Biochemist: The target is an Hpt domain-containing protein from Opitutaceae, with this sequence: MDTSPSNPPNLALAQLMDVVGPESTRDLVSTYLKEFDGLIRTMAGGDREAQHRATHALKSSSRHMGLLTLSGRLQALESRLLTPGGQITAQDLAAVTEEFNRASKPLRTFVHTGG

The starting antibody Fv, with heavy (HC) and light (LC) chains each numbered sequentially, is: VH: EVQLVESGGGLVQPDGSLRLSCAVSGYTFYIGSYSNWIRQTPGKGLEWVASVSESGYTEYNPSVKGRITISRDGSKNTFYLQMNSLRAEDTAVYYCAKSYGFDSLGGFGVWGQGTLVTVSS VL: DIQLTQSPSSLSASVGDRVTITCRASKSLSEIQKLFFNWYQQKPGRAPKLLIYAASNLQSGVPSRFSGSGSGTDFTLTISSLQPEDFATYYCQQRYRNLRTFGQGTKVEIK

Modelled complex:
């Protein structure tokens, strides 16, 4: 039975797909891919509470997408934001973006072949 | 903080139609959301009716299949429940609700106050 | 399809009592499925309010006297010291695939 036009790219997404179904999983992956840049811009901003919330959202969603290295980088940045005087630098954001661009390729394939 | 306000409830005759609206205000930083309708009667309790994702993917309870349509406007500030061929068993309080983020996709984190739909015989 | 059965259907308790509500799923829930298991509180004339998400996590603004636990088929909501504002009806809820289902509710009354 062809209920899924593509295989999930990792175990985390396979498990999510088993619970919420292929269409919901594809929708979540697509939304994650679309919203990454906006959340990165928020992390670069001056409002510390908004930076923390954006970092947390990306960390949590990256883990659920199976992007564990990216989630680990974001966890380190989240911890830094919880320390007085801690800051996210442009170099930190560039490193996160580079990892996202590399790690998200299988997700983009999954979303396109599922469509 | 997110707030939801329902409108469009009221008295309707059997086989009639009614459109419910849910206005959404406020912001959140969660990735992913569903817009939902849940109804409640004393006899059947809470019953999930329909959901629509941010991309427009819709899901329906089989109990309402073919008679009820959920939709969103392009601004994502309002979503709707179009109900056709109404029956007595559709009499309920209808709540709109939002699910945000992966950890709450199956749950309903923000609710409106509800609007009563009465289908009189 | 997964049905949720709550017990008891109603109970009477005094302020300060420890209250436990049980929700039993008709099929065992995996550890991933627990992420979509929730508890709600509803007071008369009001909408339900999310209390516990992902089986055990407190929603923001919910007092720490509420807790959730469980795995497999058996889940519990516990109120460690009942307060006057906790007299309400409590619902469990789960999602599997497209379907979201609720338990029938447990009414907690003052006595």

Structural biologist: All structures and outcomes here are computed predictions, untested by experiment.

Biochemist: The first candidate combines HC I31A, HC F102K and LC Y96W. How does it fare?

Structural biologist: Computed binding goes down, so the start remains the running best. HC F102, in CDR-H3, packs against target L28, S61, H64 and M65; lysine finds no steady partner, probably being ill suited to that partly greasy surface. HC A31 gives up isoleucine's packing on target Y32 and L39, and the binder shifts. LC W96 still meets target V19.

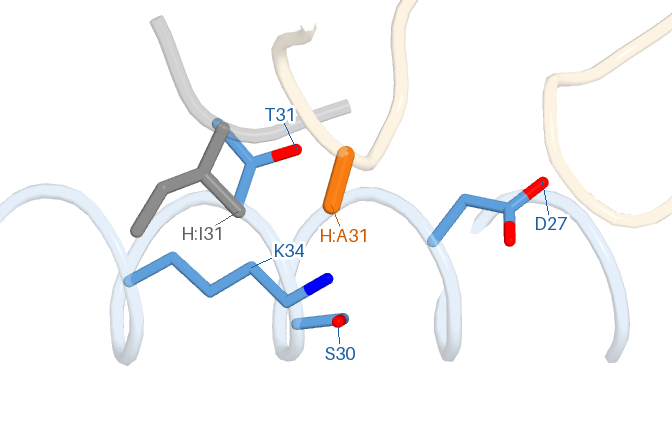
HC I31A near target T31 and K34, with the old binder overlaid on the new pose, the old side chain gray, the new orange and target residues blue. The close-ups each come from a single predicted structure, whose polar contacts are dashed; the description keeps to bonds found in a majority of the models.

Biochemist: What about HC I31L with HC S53P?

Structural biologist: That is a far poorer predicted binder and is dropped. It has no reliable placement on the target, so its contacts can't be read. Proline lacks the hydroxyl that lets HC S53 hydrogen-bond to target D27, and might distort CDR-H2, but leucine's altered shape could also matter.

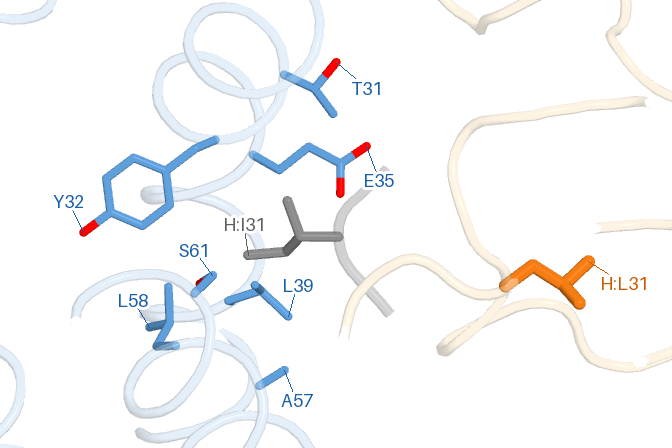
HC I31L overlaid on the earlier pose, near target T31, Y32 and L39.

Biochemist: And HC Y34R with LC I32V?

Structural biologist: These are expected to enhance affinity, and the candidate becomes the running best. In CDR-H1, arginine keeps tyrosine's hydrogen bond to target S24 and adds a salt bridge to target D27. LC V32 packs on target Q15 and V19 as isoleucine does. The charge pairing is the likelier cause, though it isn't isolated.

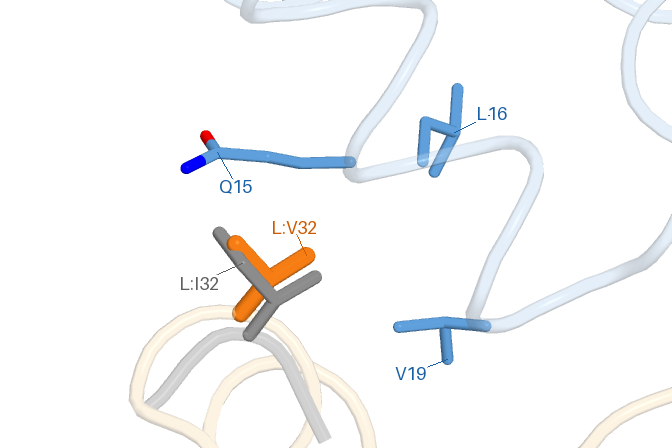
LC I32V beside target Q15, L16 and V19.

Biochemist: What comes of HC E54L and LC Q33R?

Structural biologist: Computed binding falls sharply, and neither is kept. HC position 54, in CDR-H2, goes from no steady contact to packing on target T31 and E35. LC R33 stays against target V19 and gains a salt bridge to target D18. HC F102 loses a backbone hydrogen bond to target H64, but the contacts hardly explain such a drop.

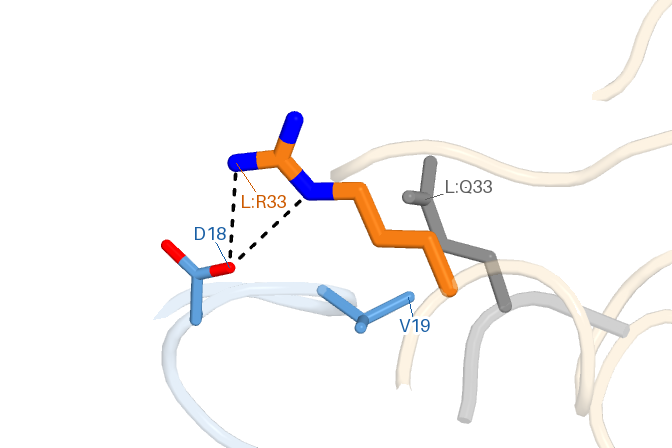
LC Q33R beside target D18 and V19.

Biochemist: How about HC G101P with LC N98S?

Structural biologist: The pair is predicted to bind better and joins the running best. Glycine makes no steady contact, whereas the proline ring packs on target L28 and may also stiffen CDR-H3. In CDR-L3, LC S98 gives up only a glancing touch on target V20. Proline plausibly drives the gain.

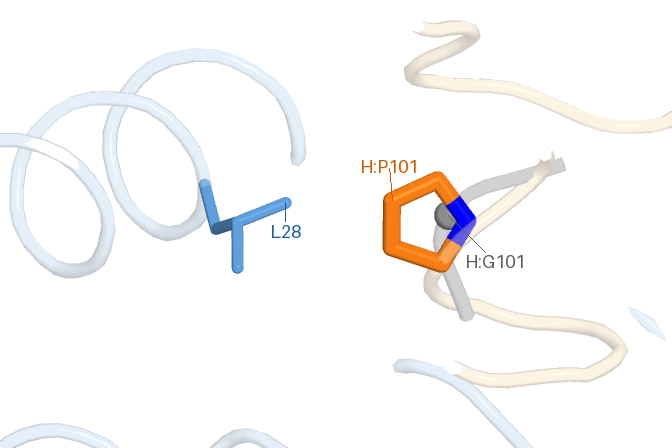
HC G101P next to target L28.

Biochemist: Suppose CDR-H2 takes HC S53N and HC Y57F?

Structural biologist: That makes a poorer predicted binder, so the running best stands. Asparagine preserves the hydrogen bond to target D27. Tyrosine lies across target E23, S24 and D27, but phenylalanine holds only E23, suggesting that the hydroxyl suits this polar stretch of helix.

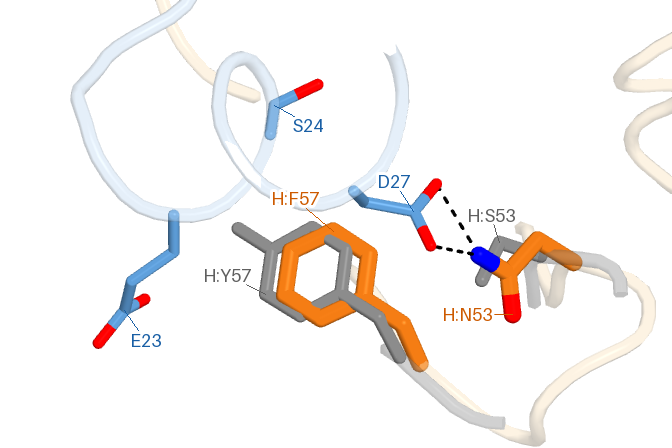
HC Y57F and HC S53N near target E23, S24 and D27.

Biochemist: And HC S53G with HC E59Q?

Structural biologist: This one is predicted to bind much worse and is set aside. Glycine forfeits the hydrogen bond to target D27 and may loosen the loop. Glutamine forms a hydrogen bond to target S24, which glutamate only grazes, but that apparently doesn't compensate.

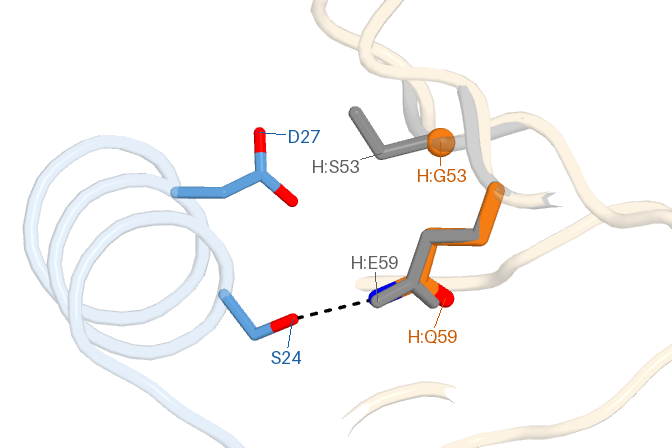
HC E59Q and HC S53G near target S24 and D27.

Biochemist: What do HC Y57D and LC R95F do?

Structural biologist: They are expected to reduce affinity, and neither stays. Aspartate trades the ring's packing for a hydrogen bond to target S24, bringing negative charge near acidic E23 and D27, which is probably unfavorable. HC R34 loses its salt bridge too. In CDR-L3, phenylalanine packs on target V19 and V20 but cannot make arginine's hydrogen bond to S24.

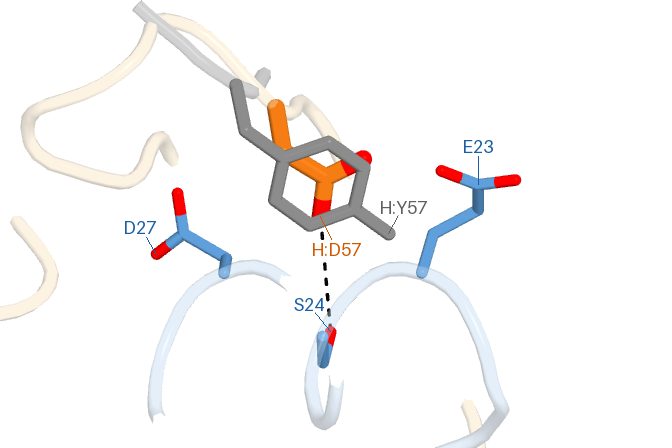
HC Y57D beside target E23, S24 and D27.

Biochemist: Next, HC G32V with HC F102S?

Structural biologist: Computed binding drops steeply, leaving the running best unchanged. Serine retains none of phenylalanine's packing on target L28, S61 and M65, and HC V32 loses glycine's light touch on target T31. The binder shifts, and HC F29 leaves target A50 and R53. As with lysine earlier, replacing the ring accompanies a changed pose, so it may be an anchor.

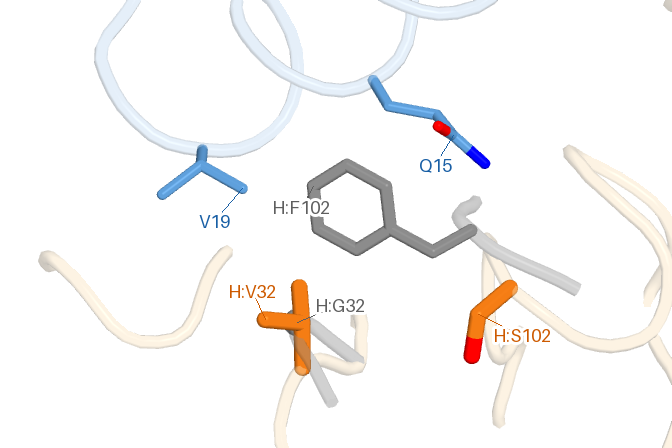
HC F102S and HC G32V, with the old binder overlaid on the new pose and target Q15 and V19 drawn.

Biochemist: What happens with HC T58R, HC G106F and LC Q33R?

Structural biologist: Computed binding goes up, and all three enter the running best. HC F106 gives CDR-H3 a hydrophobic contact with target V20 where glycine has none, a plausible source of the gain. HC position 58 has no steady contact before or after, and LC R33 now just brushes target V19. Elsewhere, HC Y30 picks up target H56 and A57.

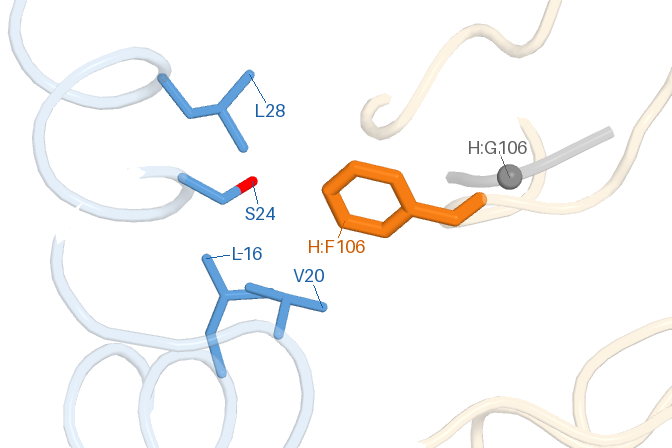
HC G106F near target L16, V20, S24 and L28.

Biochemist: How do HC F29S and HC G109D fare?

Structural biologist: The candidate is predicted to bind worse and isn't kept. In CDR-H1, HC F29 nestles among target L39, T42, A50, R53 and A54, and serine, small and polar, loses all of that packing. HC position 109 has no steady contact either way, so the missing ring is the more visible explanation.

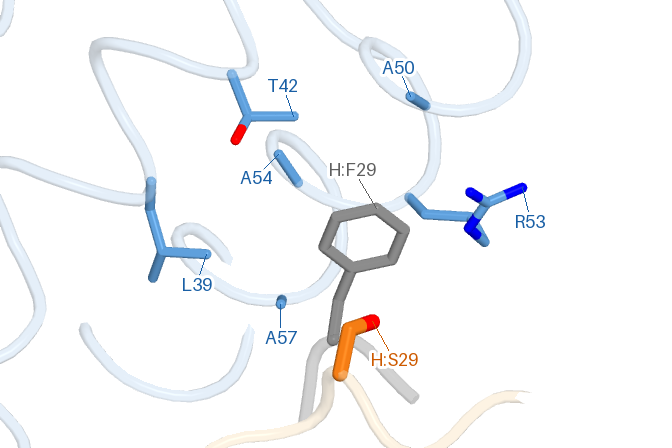
HC F29S near target L39, T42, A50, R53 and A54.

Biochemist: And HC F102L with LC F36S?

Structural biologist: Predicted affinity declines, so both are discarded. Leucine still packs on target L28, S61 and M65, but loses H64 and the backbone hydrogen bond to S60. In CDR-L1, LC F36 covers hydrophobic target L16, V19 and V20, while serine scarcely reaches V19. Either loss could be responsible.

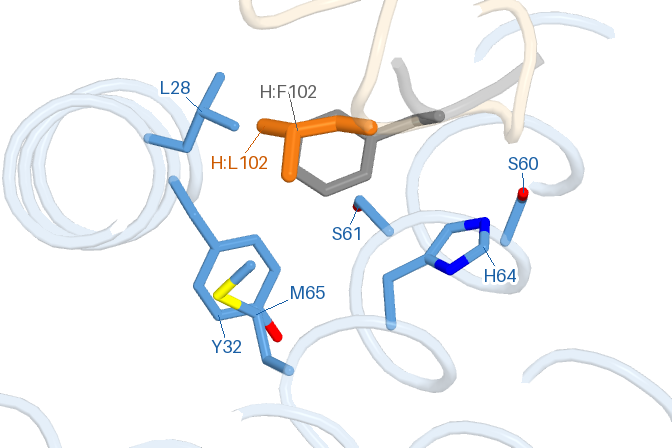
HC F102L among target L28, S60, S61, H64 and M65.

Biochemist: What about HC F29S with HC E54L?

Structural biologist: It is a much poorer predicted binder and goes no further. The HC F29 packing vanishes again, and HC Y30 lets go of target H56. Leucine merely swaps a faint touch on target T31 for one on E35. Both candidates carrying HC E54L fall steeply, which casts suspicion on it, though contacts don't show why.

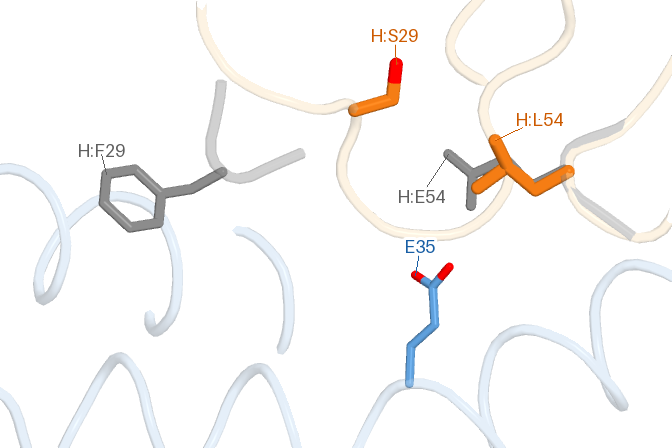
HC F29S and HC E54L, with the old binder overlaid on the new pose and target E35 drawn.

Biochemist: Then HC S53A, HC Y57R and LC Y96F?

Structural biologist: Together they are expected to reduce affinity, and the running best holds. HC R57 forms a salt bridge with target E23 but loses tyrosine's packing on S24. Alanine cannot hydrogen-bond to target D27, and HC R34 loses its salt bridge there, which may outweigh the new one. LC F96 keeps tyrosine's contact with target V19.

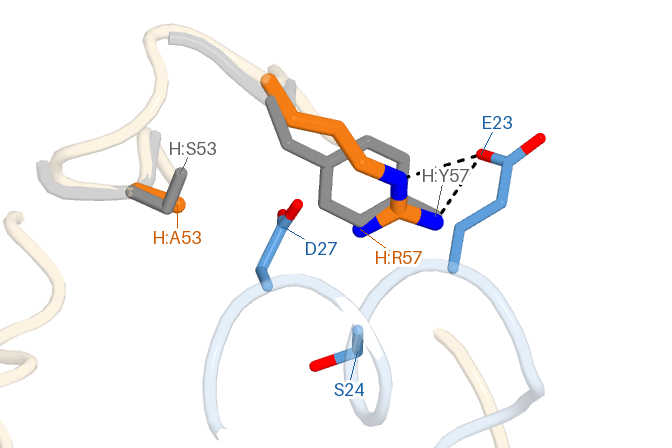
HC Y57R and HC S53A near target E23, S24 and D27.

Biochemist: How does HC F29S do alongside LC S30N?

Structural biologist: Computed binding goes down, and the pair is dropped. Serine only skims target R53 and A57, and HC Y30 loses its packing on A57. In CDR-L1, asparagine adds just a faint touch on target D18. HC F29S fares poorly with each different partner, which points to the ring's importance.

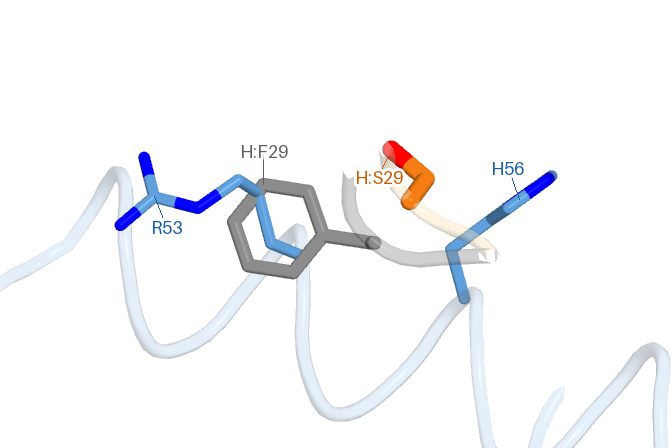
HC F29S near target R53 and H56, with the old binder overlaid on the new pose.

Biochemist: And HC F29M, HC Y30K and HC Y57H?

Structural biologist: That combination is predicted to bind far worse, so none is retained. Methionine keeps target L39, T42 and R53 but misses A50 and A54. Lysine loses tyrosine's hydrogen bond to target H56 and its packing on H56 and A57. Histidine lies on target E23, S24 and D27, yet HC R34 stops hydrogen-bonding to S24. The losses may add up.

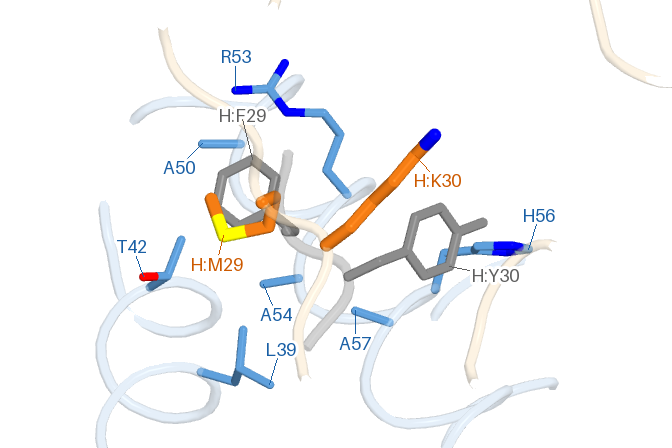
HC F29M and HC Y30K near target L39, T42, R53, H56 and A57.

Biochemist: What about HC S33D with HC G109D?

Structural biologist: Computed binding goes down heavily, and neither is adopted. These positions make no steady target contact before or after, yet HC F29 loses target T42, A50 and R53. The aspartates may disturb CDR-H1 and CDR-H3 indirectly, but the contacts don't establish that.

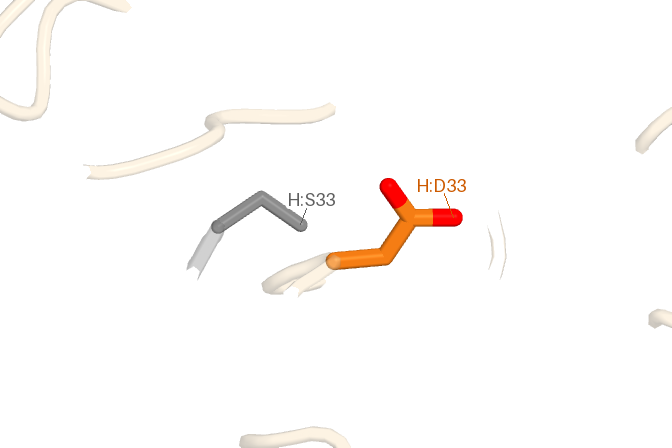
HC S33D, with no target residue near enough to draw.

Biochemist: Which design is best overall?

Structural biologist: The one carrying HC Y34R, T58R, G101P and G106F with LC I32V, Q33R and N98S. It is a far better predicted binder than the start, with a confidently modelled interface: VH: EVQLVESGGGLVQPDGSLRLSCAVSGYTFYIGSRSNWIRQTPGKGLEWVASVSESGYREYNPSVKGRITISRDGSKNTFYLQMNSLRAEDTAVYYCAKSYPFDSLFGFGVWGQGTLVTVSS VL: DIQLTQSPSSLSASVGDRVTITCRASKSLSEVRKLFFNWYQQKPGRAPKLLIYAASNLQSGVPSRFSGSGSGTDFTLTISSLQPEDFATYYCQQRYRSLRTFGQGTKVEIK

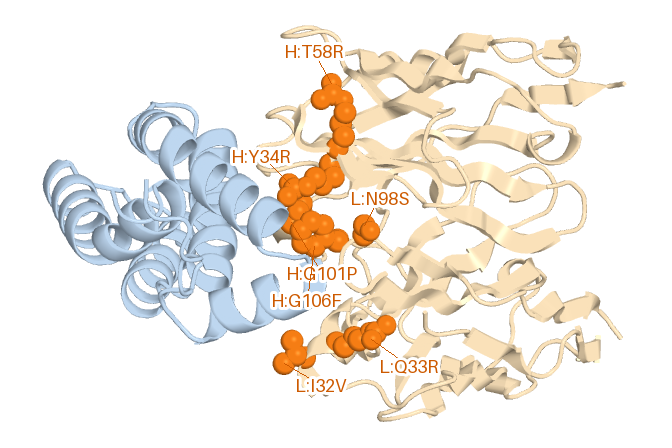
The final complex, with the target pale blue, the binder pale orange and side chains changed from the start as orange spheres.

Biochemist: So what does this target want from a binder?

Structural biologist: The predictions favor aromatic side chains on its hydrophobic patches: HC F29 among target L39, T42 and A54, HC F102 on L28 and M65, and LC F36 on L16, V19 and V20. HC P101 and F106 extend that packing, while HC Y30 engages target H56.

Around the target's E23, S24 and D27, they favor positive charge and hydrogen-bond donors: arginine at HC 34, serine at HC 53 and 55, and tyrosine at HC 57.

They disfavor shrinking those rings or replacing them with charges, removing the hydrogen bond from HC 53, leucine at HC 54, and aspartate at HC 33, 57 or 109. Because mutations always come in groups, each preference is an inference, and an added salt bridge alone is no guarantee of better predicted binding.